Nanobody variants against gluconokinase

The target is gluconokinase from Pseudomonadota.

Target sequence: MAAPFWLVMGVSGSGKSTVARALAEHLGGAFIEGDDYHPRRNIELMSQGKALADADRWPWLAAVAEAATRVDTRPVVIACSALKRGYRDLLRERLPGLRVLFLQAGPDLLHARLDARRDHFMKAGLLRSQFADLEPPVGEAGVDVLDVSRPLPAVVEAALRIAG

Starting nanobody: QVQLVESGGGLVQAGGSLRLSCAASERTFIFLVEGWFRQAPGKEREFVAAINLNGDSTDYADSVKGRFTISRDNNKNTISLQMNSLKPEDTAVYYCAATRSLTEYRDPGRYSHWGQGTQVTVSS

Here is the predicted structure of the unmutated complex.
Amino acid sequence: MAAPFWLVMGVSGSGKSTVARALAEHLGGAFIEGDDYHPRRNIELMSQGKALADADRWPWLAAVAEAATRVDTRPVVIACSALKRGYRDLLRERLPGLRVLFLQAGPDLLHARLDARRDHFMKAGLLRSQFADLEPPVGEAGVDVLDVSRPLPAVVEAALRIAG
Amino acid sequence: QVQLVESGGGLVQAGGSLRLSCAASERTFIFLVEGWFRQAPGKEREFVAAINLNGDSTDYADSVKGRFTISRDNNKNTISLQMNSLKPEDTAVYYCAATRSLTEYRDPGRYSHWGQGTQVTVSS
Repeated sequence: MAAPFWLVMGVSGSGKSTVARALAEHLGGAFIEGDDYHPRRNIELMSQGKALADADRWPWLAAVAEAATRVDTRPVVIACSALKRGYRDLLRERLPGLRVLFLQAGPDLLHARLDARRDHFMKAGLLRSQFADLEPPVGEAGVDVLDVSRPLPAVVEAALRIAG
Repeated sequence: QVQLVESGGGLVQAGGSLRLSCAASERTFIFLVEGWFRQAPGKEREFVAAINLNGDSTDYADSVKGRFTISRDNNKNTISLQMNSLKPEDTAVYYCAATRSLTEYRDPGRYSHWGQGTQVTVSS
């Protein structure tokens, strides 16, 4: 009954890492930060404010999945944007039993949040490209949706209730 | 397999200056944000300064703004922290750190790589 893998997905600024860390702690599992697995090429593109294409993301997503399978502790909770269905399907193939939490927010809310925060170097063009890439996972199996219009602690509490 | 190694710490009188350096052992792994944190005895590790890979964006903790300057030299694969007008409350172990995230860079939990730290002691 307990899911062996969780994916916390959404665009940058949605709170993926905070929610994923809290969920891993609550469930006695391990946390994986998807951003840690970007190859050098992706880092160079992002440093220039350039959006990543699908070809840039496939090696990254494969590395994230591999890292998750190598962890002995269960569950493994992954923070990863995973914006397109094909990306999530790759993760589902590699990580049997994967459950997904989608942190849903509109672009205006996330732009305002990033503008109010002082601890990011995220350029607006990168956020816009993420929304353009986003294929919301509505209707996909094993997906729960969390509205991040609420304060982040309330979103964390909702995630913990979903996980039980 | 990138190692971060700090240098330049030491003992200095209040009002003095120090320059810390952080060298990365290899440039095959690059990061989006690099920064400095510090930890005084009995306190939590706190954010000091951050710089992006291009060097065109920086940020500072309020307590050091105007006194400390973070910079980078990609030819030498180093970042530096120039610390001026030092105060006894700047006494701490200073750590350099690096992350592949553009967000939440003031949170030490976002950083995947850390140096061992260098002691800075500011006497009255």

All structures and effects on binding described here are computed predictions, not measurements.

1. The first variant puts tyrosine in place of Ser101 and leucine in place of Thr103, both in the binder's CDR3. Ser101 only grazes the target's Asp35, and Thr103 rests against its His120. By the model's reckoning, this variant is a far weaker binder than the starting design, which remains the current lead. No reliable bound arrangement emerges. Tyrosine may be too bulky for the space beside Asp35, but the effects of the two swaps cannot be separated.

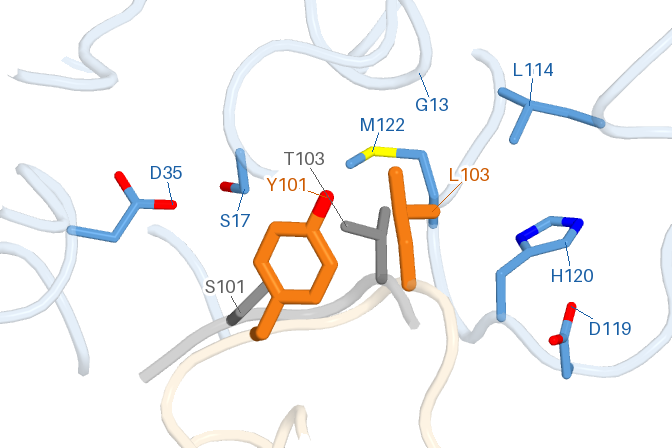
Tyrosine in place of Ser101 and leucine in place of Thr103, with old side chains gray, new ones orange, and target residues, including Asp35, His120 and Met122, blue. The close-ups each come from a single predicted structure, whose polar contacts are dashed; the text goes by what most predictions agree on, which may be fewer bonds.

2. In CDR3, arginine goes in place of Tyr105 and valine in place of Asp107. Tyr105 lies along the target's Asp119, His120 and Phe121 and hydrogen-bonds to the backbone of Arg118 and Asp119, while Asp107 forms a salt bridge with target Arg21. Once these swaps are made, the binder is predicted to grip far more loosely than the current lead does, and both are dropped. The model cannot place the variant with confidence. Losing the flat ring, the salt bridge or both could be responsible.

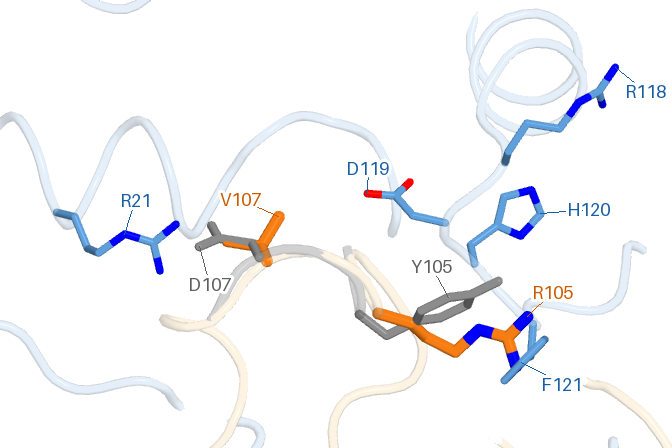
Arginine in place of Tyr105 and valine in place of Asp107, laid onto the earlier design's pose, with target Arg21 and Arg118 to Phe121.

3. This variant has phenylalanine in place of Tyr105 and lysine in place of Arg110. Tyr105 sits on the target loop as before, while Arg110, also in CDR3, pairs with the target's Glu33 and Asp35, hydrogen-bonds to Ser17 and lies near the positive Arg21. The prediction annotates the variant as affinity-preserving, and the current lead stays. Phe105 loses the bond to Arg118 but keeps the packing and the backbone bond to Asp119, suggesting that the ring matters more than the hydroxyl. Lys110 holds Ser17 and Glu33 but gives up Asp35, which gains a hydrogen bond from the binder's Ser101.

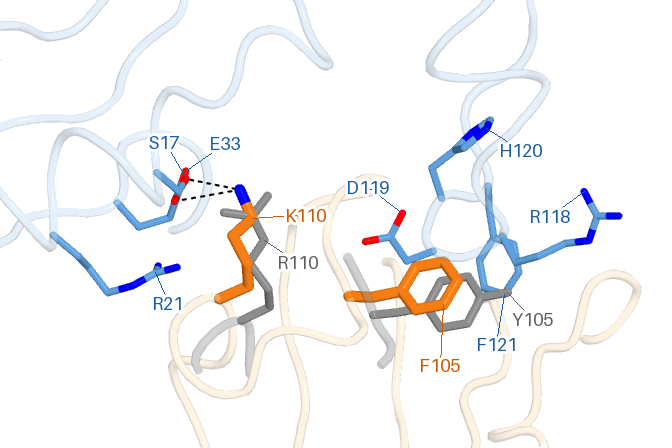
Phenylalanine in place of Tyr105 and lysine in place of Arg110, with target Ser17, Arg21, Glu33 and Arg118 to Phe121.

4. Proline goes in place of Asn54 in CDR2, and phenylalanine in place of Gly109 in CDR3. Asn54 hydrogen-bonds to the backbone of target Ser47, and Gly109 hardly reaches target Arg21. On this prediction, the swaps would make binding stronger, and both are carried forward. Pro54 now rests on Ser47, Phe109 packs against Arg21, and the binder's Ser101 gains a hydrogen bond to target Asp35. An aromatic face suits arginine's flat, charged end, and proline may stiffen CDR2, so either could supply the gain.

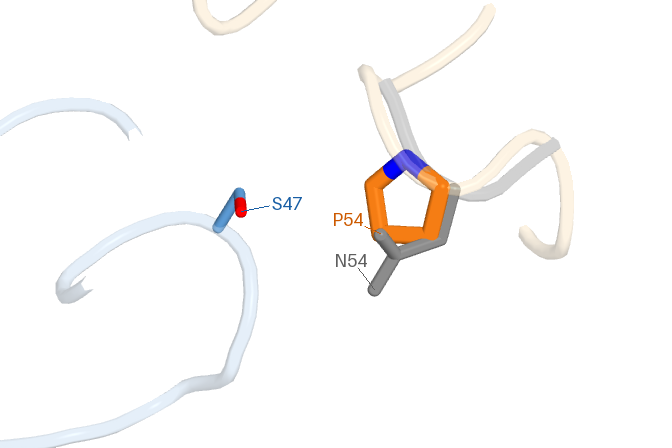
Proline in place of Asn54, with target Ser47.

5. The swap here is phenylalanine in place of Leu32, a CDR1 residue that nestles against Ile43, Met46 and Ser47 on a target helix. By the model's reckoning, the variant is a much weaker binder than the current lead, so leucine stays. Phe32 keeps only Met46. The binder's Thr28 and Ile30 also lose target Arg40, and its Pro54 leaves Ser47, although contacts appear with target Asp35, Arg117 and Phe121. The larger, rigid ring probably levers the binder away from the helix.

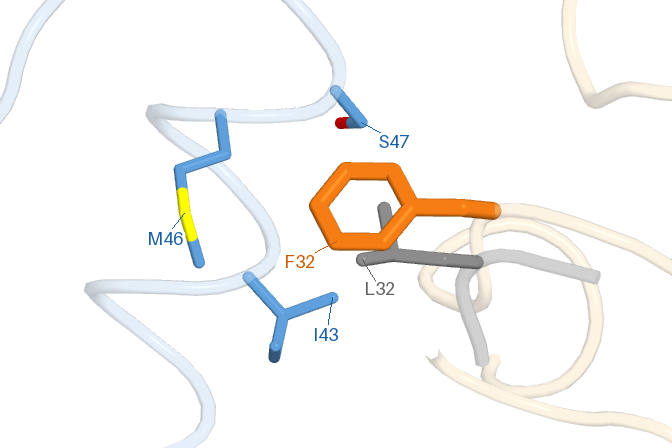
Phenylalanine in place of Leu32, with target Ile43, Met46 and Ser47.

6. CDR3 receives glycine in place of Glu104 and isoleucine in place of Arg106. In the current lead, Glu104 bonds backbone to backbone with target Asp119, and Arg106 leans on that residue near the target's positive Arg118. With these swaps made, the binder is expected to grip about as tightly as the current lead does, and neither is adopted. Gly104 keeps the backbone bond, Ile106 keeps the packing, and the binder's Arg110 settles against target Ser17. Neither original side chain seems essential, plausibly because these contacts need no charge.

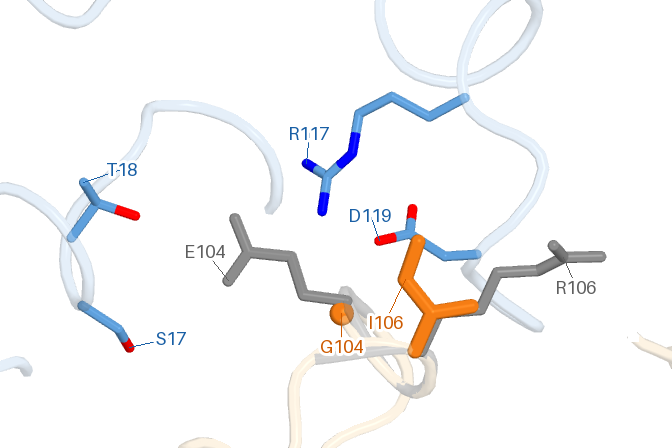
Glycine in place of Glu104 and isoleucine in place of Arg106, with target Ser17, Thr18, Arg117 and Asp119.

7. Histidine goes in place of the binder's Tyr105, which packs and hydrogen-bonds along the target loop from Arg118 to Phe121. The model annotates this variant as affinity-enhancing, and it becomes the current lead. His105 retains packing with Asp119 and Phe121, but CDR3 loses backbone bonds to the loop and its contact with His120. Instead, the binder's Thr58 and Asp59 reach His120, and its Asp62 forms a salt bridge with Arg118. The smaller ring may let the target loop settle toward CDR2 and the adjoining framework.

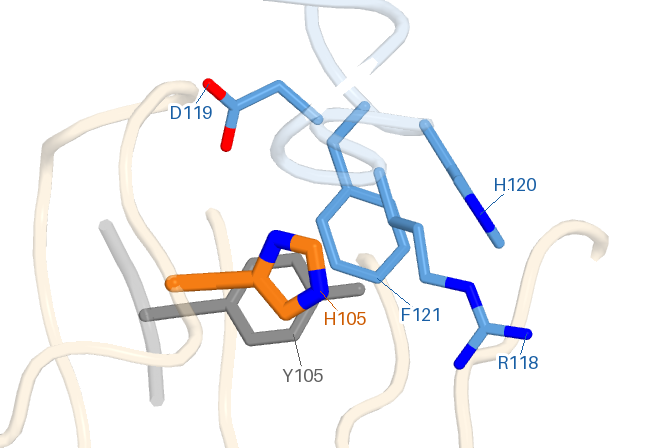
Histidine in place of Tyr105, with target Arg118, Asp119, His120 and Phe121.

8. This variant has alanine in place of Arg100, a CDR3 residue that hydrogen-bonds to the backbone of the target's His38 and lies against its Ile43. On this prediction, the swap would make binding far weaker, and it is discarded. Ala100 merely brushes target Asp35 and Ile43, and the binder's Thr58 loses its bond to target His120. The likely cause is that a methyl group can neither fill this space nor donate a hydrogen bond.

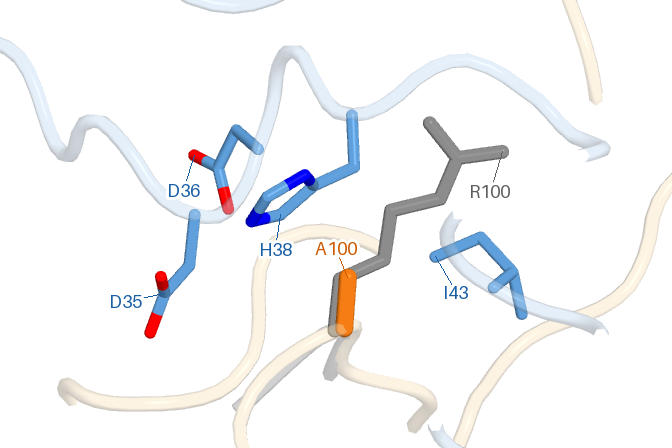
Alanine in place of Arg100, with target Asp35, Asp36, His38 and Ile43.

9. Isoleucine goes in place of Phe31 in CDR1, and glutamate in place of Phe109 in CDR3. The first ring only skims target Ile43, while the second lies against target Arg21. By the model's reckoning, the variant binds far more weakly than the current lead, which stands. Ile31 remains marginal, and Glu109 meets Arg21 with packing, a backbone hydrogen bond and a salt bridge. These contacts do not explain the drop. An exposed charge pair may be worth less than the ring it replaces, or the binder's Phe31 may support the shape of CDR1.

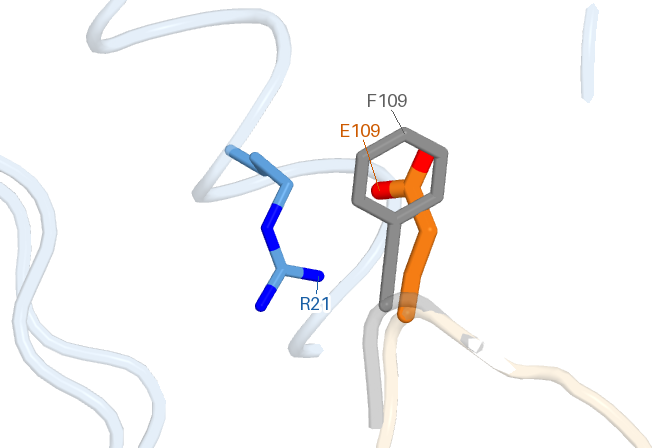
Glutamate in place of Phe109, with target Arg21.

10. Lysine goes in place of Leu53 in CDR2, and tyrosine returns in place of His105. Leu53 touches target Ser47, and His105 touches target Asp119 and Phe121. Once both swaps are made, the modelled grip is far looser than the current lead's, and neither is kept. Lys53 still meets Ser47, and Tyr105 adds hydrogen bonds to the target loop's backbone. Despite other added contacts, the binder's Pro54 loses Ser47, and its Thr58 and Asp59 lose target His120. Undoing the histidine swap probably accounts for part of the decline.

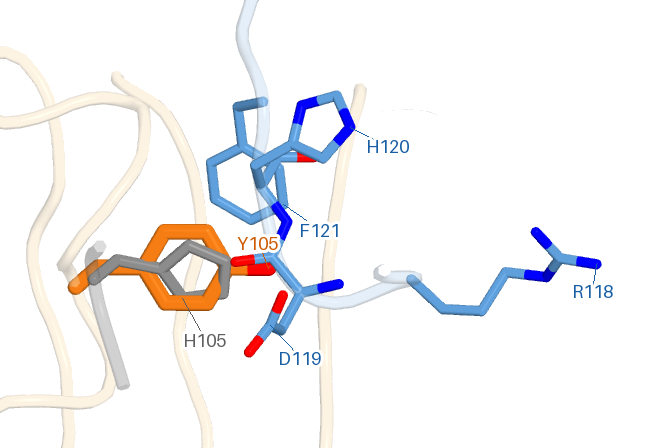
Tyrosine in place of His105, with target Arg118 to Phe121.

11. This variant carries tryptophan in place of Asp59 in CDR2 and histidine in place of Ser101 in CDR3. Asp59 rests on target His120, and Ser101 touches and hydrogen-bonds to target Asp35. The prediction annotates it as sharply affinity-lowering, and the current lead is unchanged. There is no dependable complex to inspect. Both swaps put rings where short polar side chains meet the target, so crowding at either site is plausible.

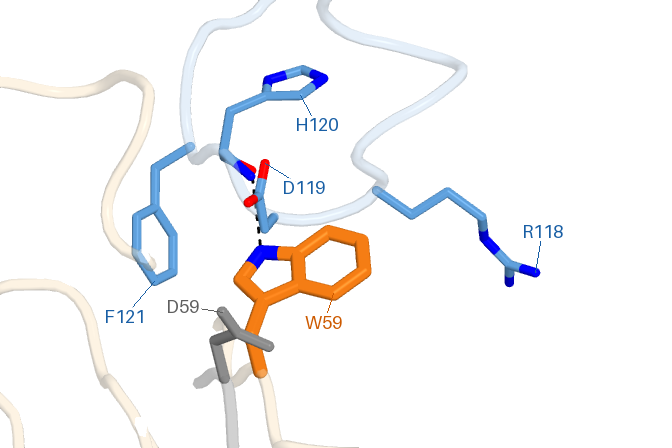
Tryptophan in place of Asp59, with target Arg118 to Phe121.

12. Lysine in place of Leu53 now appears alone, replacing the CDR2 leucine that leans on target Ser47. On this prediction, it would make binding weaker, so leucine is retained. Lys53 still touches Ser47, while the binder's His105 gains a bond to the backbone of target Arg118 and its Thr58 loses the one to target His120. The local contacts explain little, though a charge with no acidic partner may suit this spot poorly. The drop is smaller than in variant 10, consistent with both swaps contributing there.

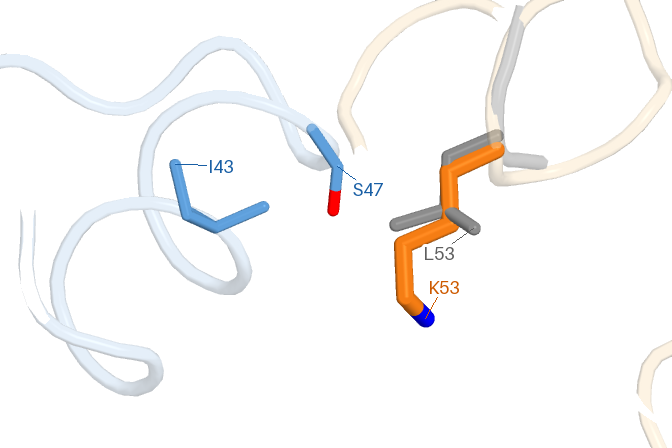
Lysine in place of Leu53, with target Ile43 and Ser47.

13. Arginine goes in place of both Val33 in CDR1 and Ser101 in CDR3. Val33 packs against the target's Phe121, and Ser101 hydrogen-bonds to its Asp35. By the model's reckoning, this is a far weaker binder than the current lead, and it is set aside. Its position on the target is uncertain. Arg33 may disrupt the nonpolar seat for Phe121, and Arg101 may be too long to fit, even though its charge complements Asp35.

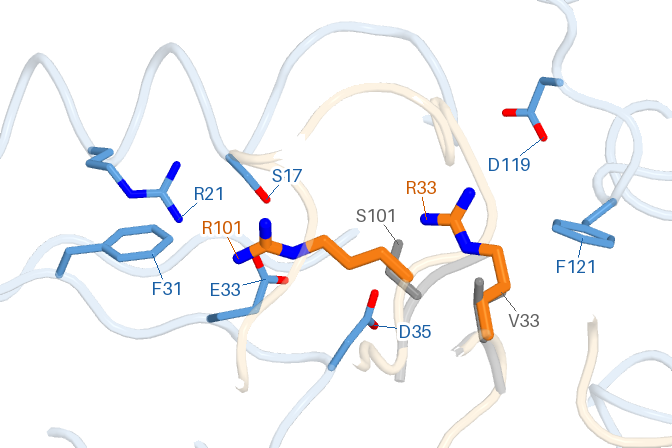
Arginine in place of both Val33 and Ser101, with target residues including Glu33, Asp35 and Phe121.

14. CDR3 takes lysine in place of Arg100 and histidine in place of Arg106. Arg100 contacts the target's His38 backbone and Ile43, while Arg106 lies against the target's like-charged Arg118. Once these swaps are made, the binder is predicted to grip more tightly than the current lead does, and both are carried forward. Lys100 keeps the old contacts and adds packing and a hydrogen bond to the backbone at target Asp36. His106 rests on target Asp119, and binder residues 102 to 104 regain their earlier hold on that loop as Thr58 and Asp59 release target His120. A better fit for lysine, relief of repulsion near Arg118, or both may explain the gain.

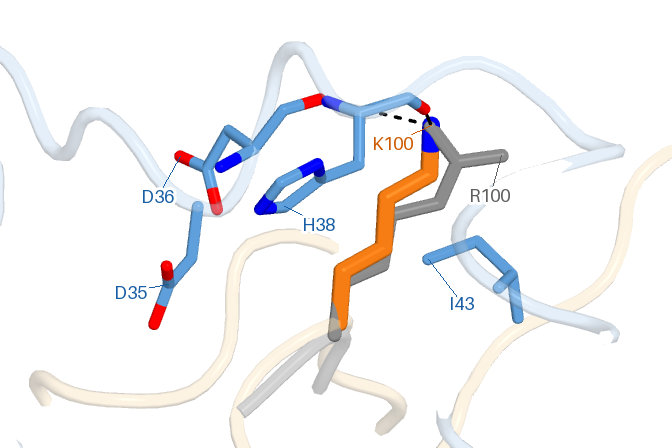
Lysine in place of Arg100, with target Asp35, Asp36, His38 and Ile43.

15. The binder receives tryptophan in place of Asp59 and arginine in place of His105. Asp59 now forms a salt bridge with target Arg118, and His105 packs along target Asp119 to Phe121 while hydrogen-bonding to that loop's backbone. The model annotates the variant as strongly affinity-lowering, and it is not kept. No trustworthy placement is found. Removing an acid and adding a positive charge near Arg118 could both hurt, though neither swap is tested alone.

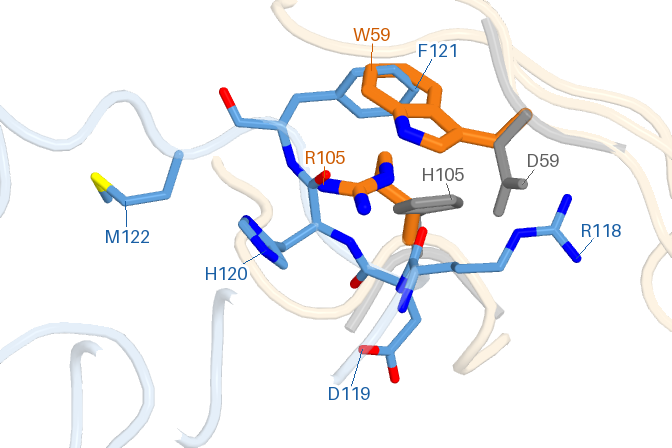
Tryptophan in place of Asp59 and arginine in place of His105, laid onto the earlier design's pose, with target Arg118 to Met122.

The best design overall is variant 14, which combines Pro54, Lys100, His105, His106 and Phe109 and is predicted to bind far better than the start, with a confidently modelled interface.

Final sequence: QVQLVESGGGLVQAGGSLRLSCAASERTFIFLVEGWFRQAPGKEREFVAAINLPGDSTDYADSVKGRFTISRDNNKNTISLQMNSLKPEDTAVYYCAATKSLTEHHDPFRYSHWGQGTQVTVSS

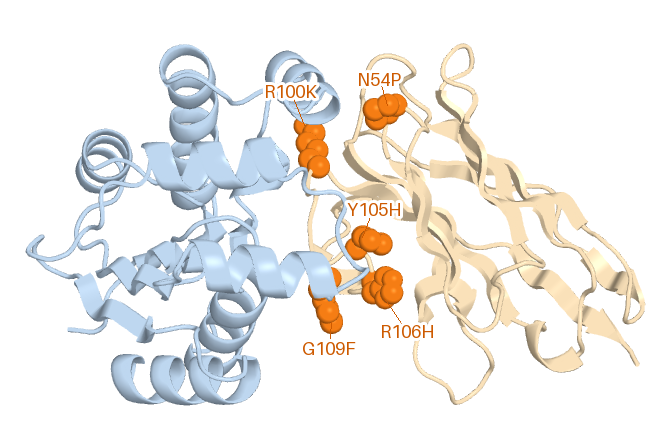
The whole final complex, with the target pale blue, the binder pale orange and the side chains that differ from the start as orange spheres.

The predictions favor a binder that holds the target loop from Arg118 to Met122. The binder's Val33, Ala50, Asn52, Ser57 and Leu102 surround target Phe121, CDR3 pairs with the loop's backbone, and the binder's Asp59 and Asp62 complement Arg118. Binder position 105 does best with a ring, with histidine preferred, while 104 and 106 appear tolerant.

Along the target helix from Arg40 to Ser47, the predictions favor leucines at binder positions 32 and 53, and a long, positive hydrogen-bond donor at 100 that also reaches the target backbone at His38. Nearby, the binder's small Ser101 meets target Asp35, its Arg110 pairs with target Glu33 and Asp35, and its Asp107 and Phe109 engage target Arg21. Pro54 with Phe109, and Lys100 with His106, are supported only as pairs.

The clearest things to avoid in the binder are phenylalanine at 32, lysine at 53 and alanine at 100. Paired swaps also argue, less directly, against bulk at 59 or 101, arginine at 33 or 105, and glutamate at 109, where even a new salt bridge comes with weaker predicted binding.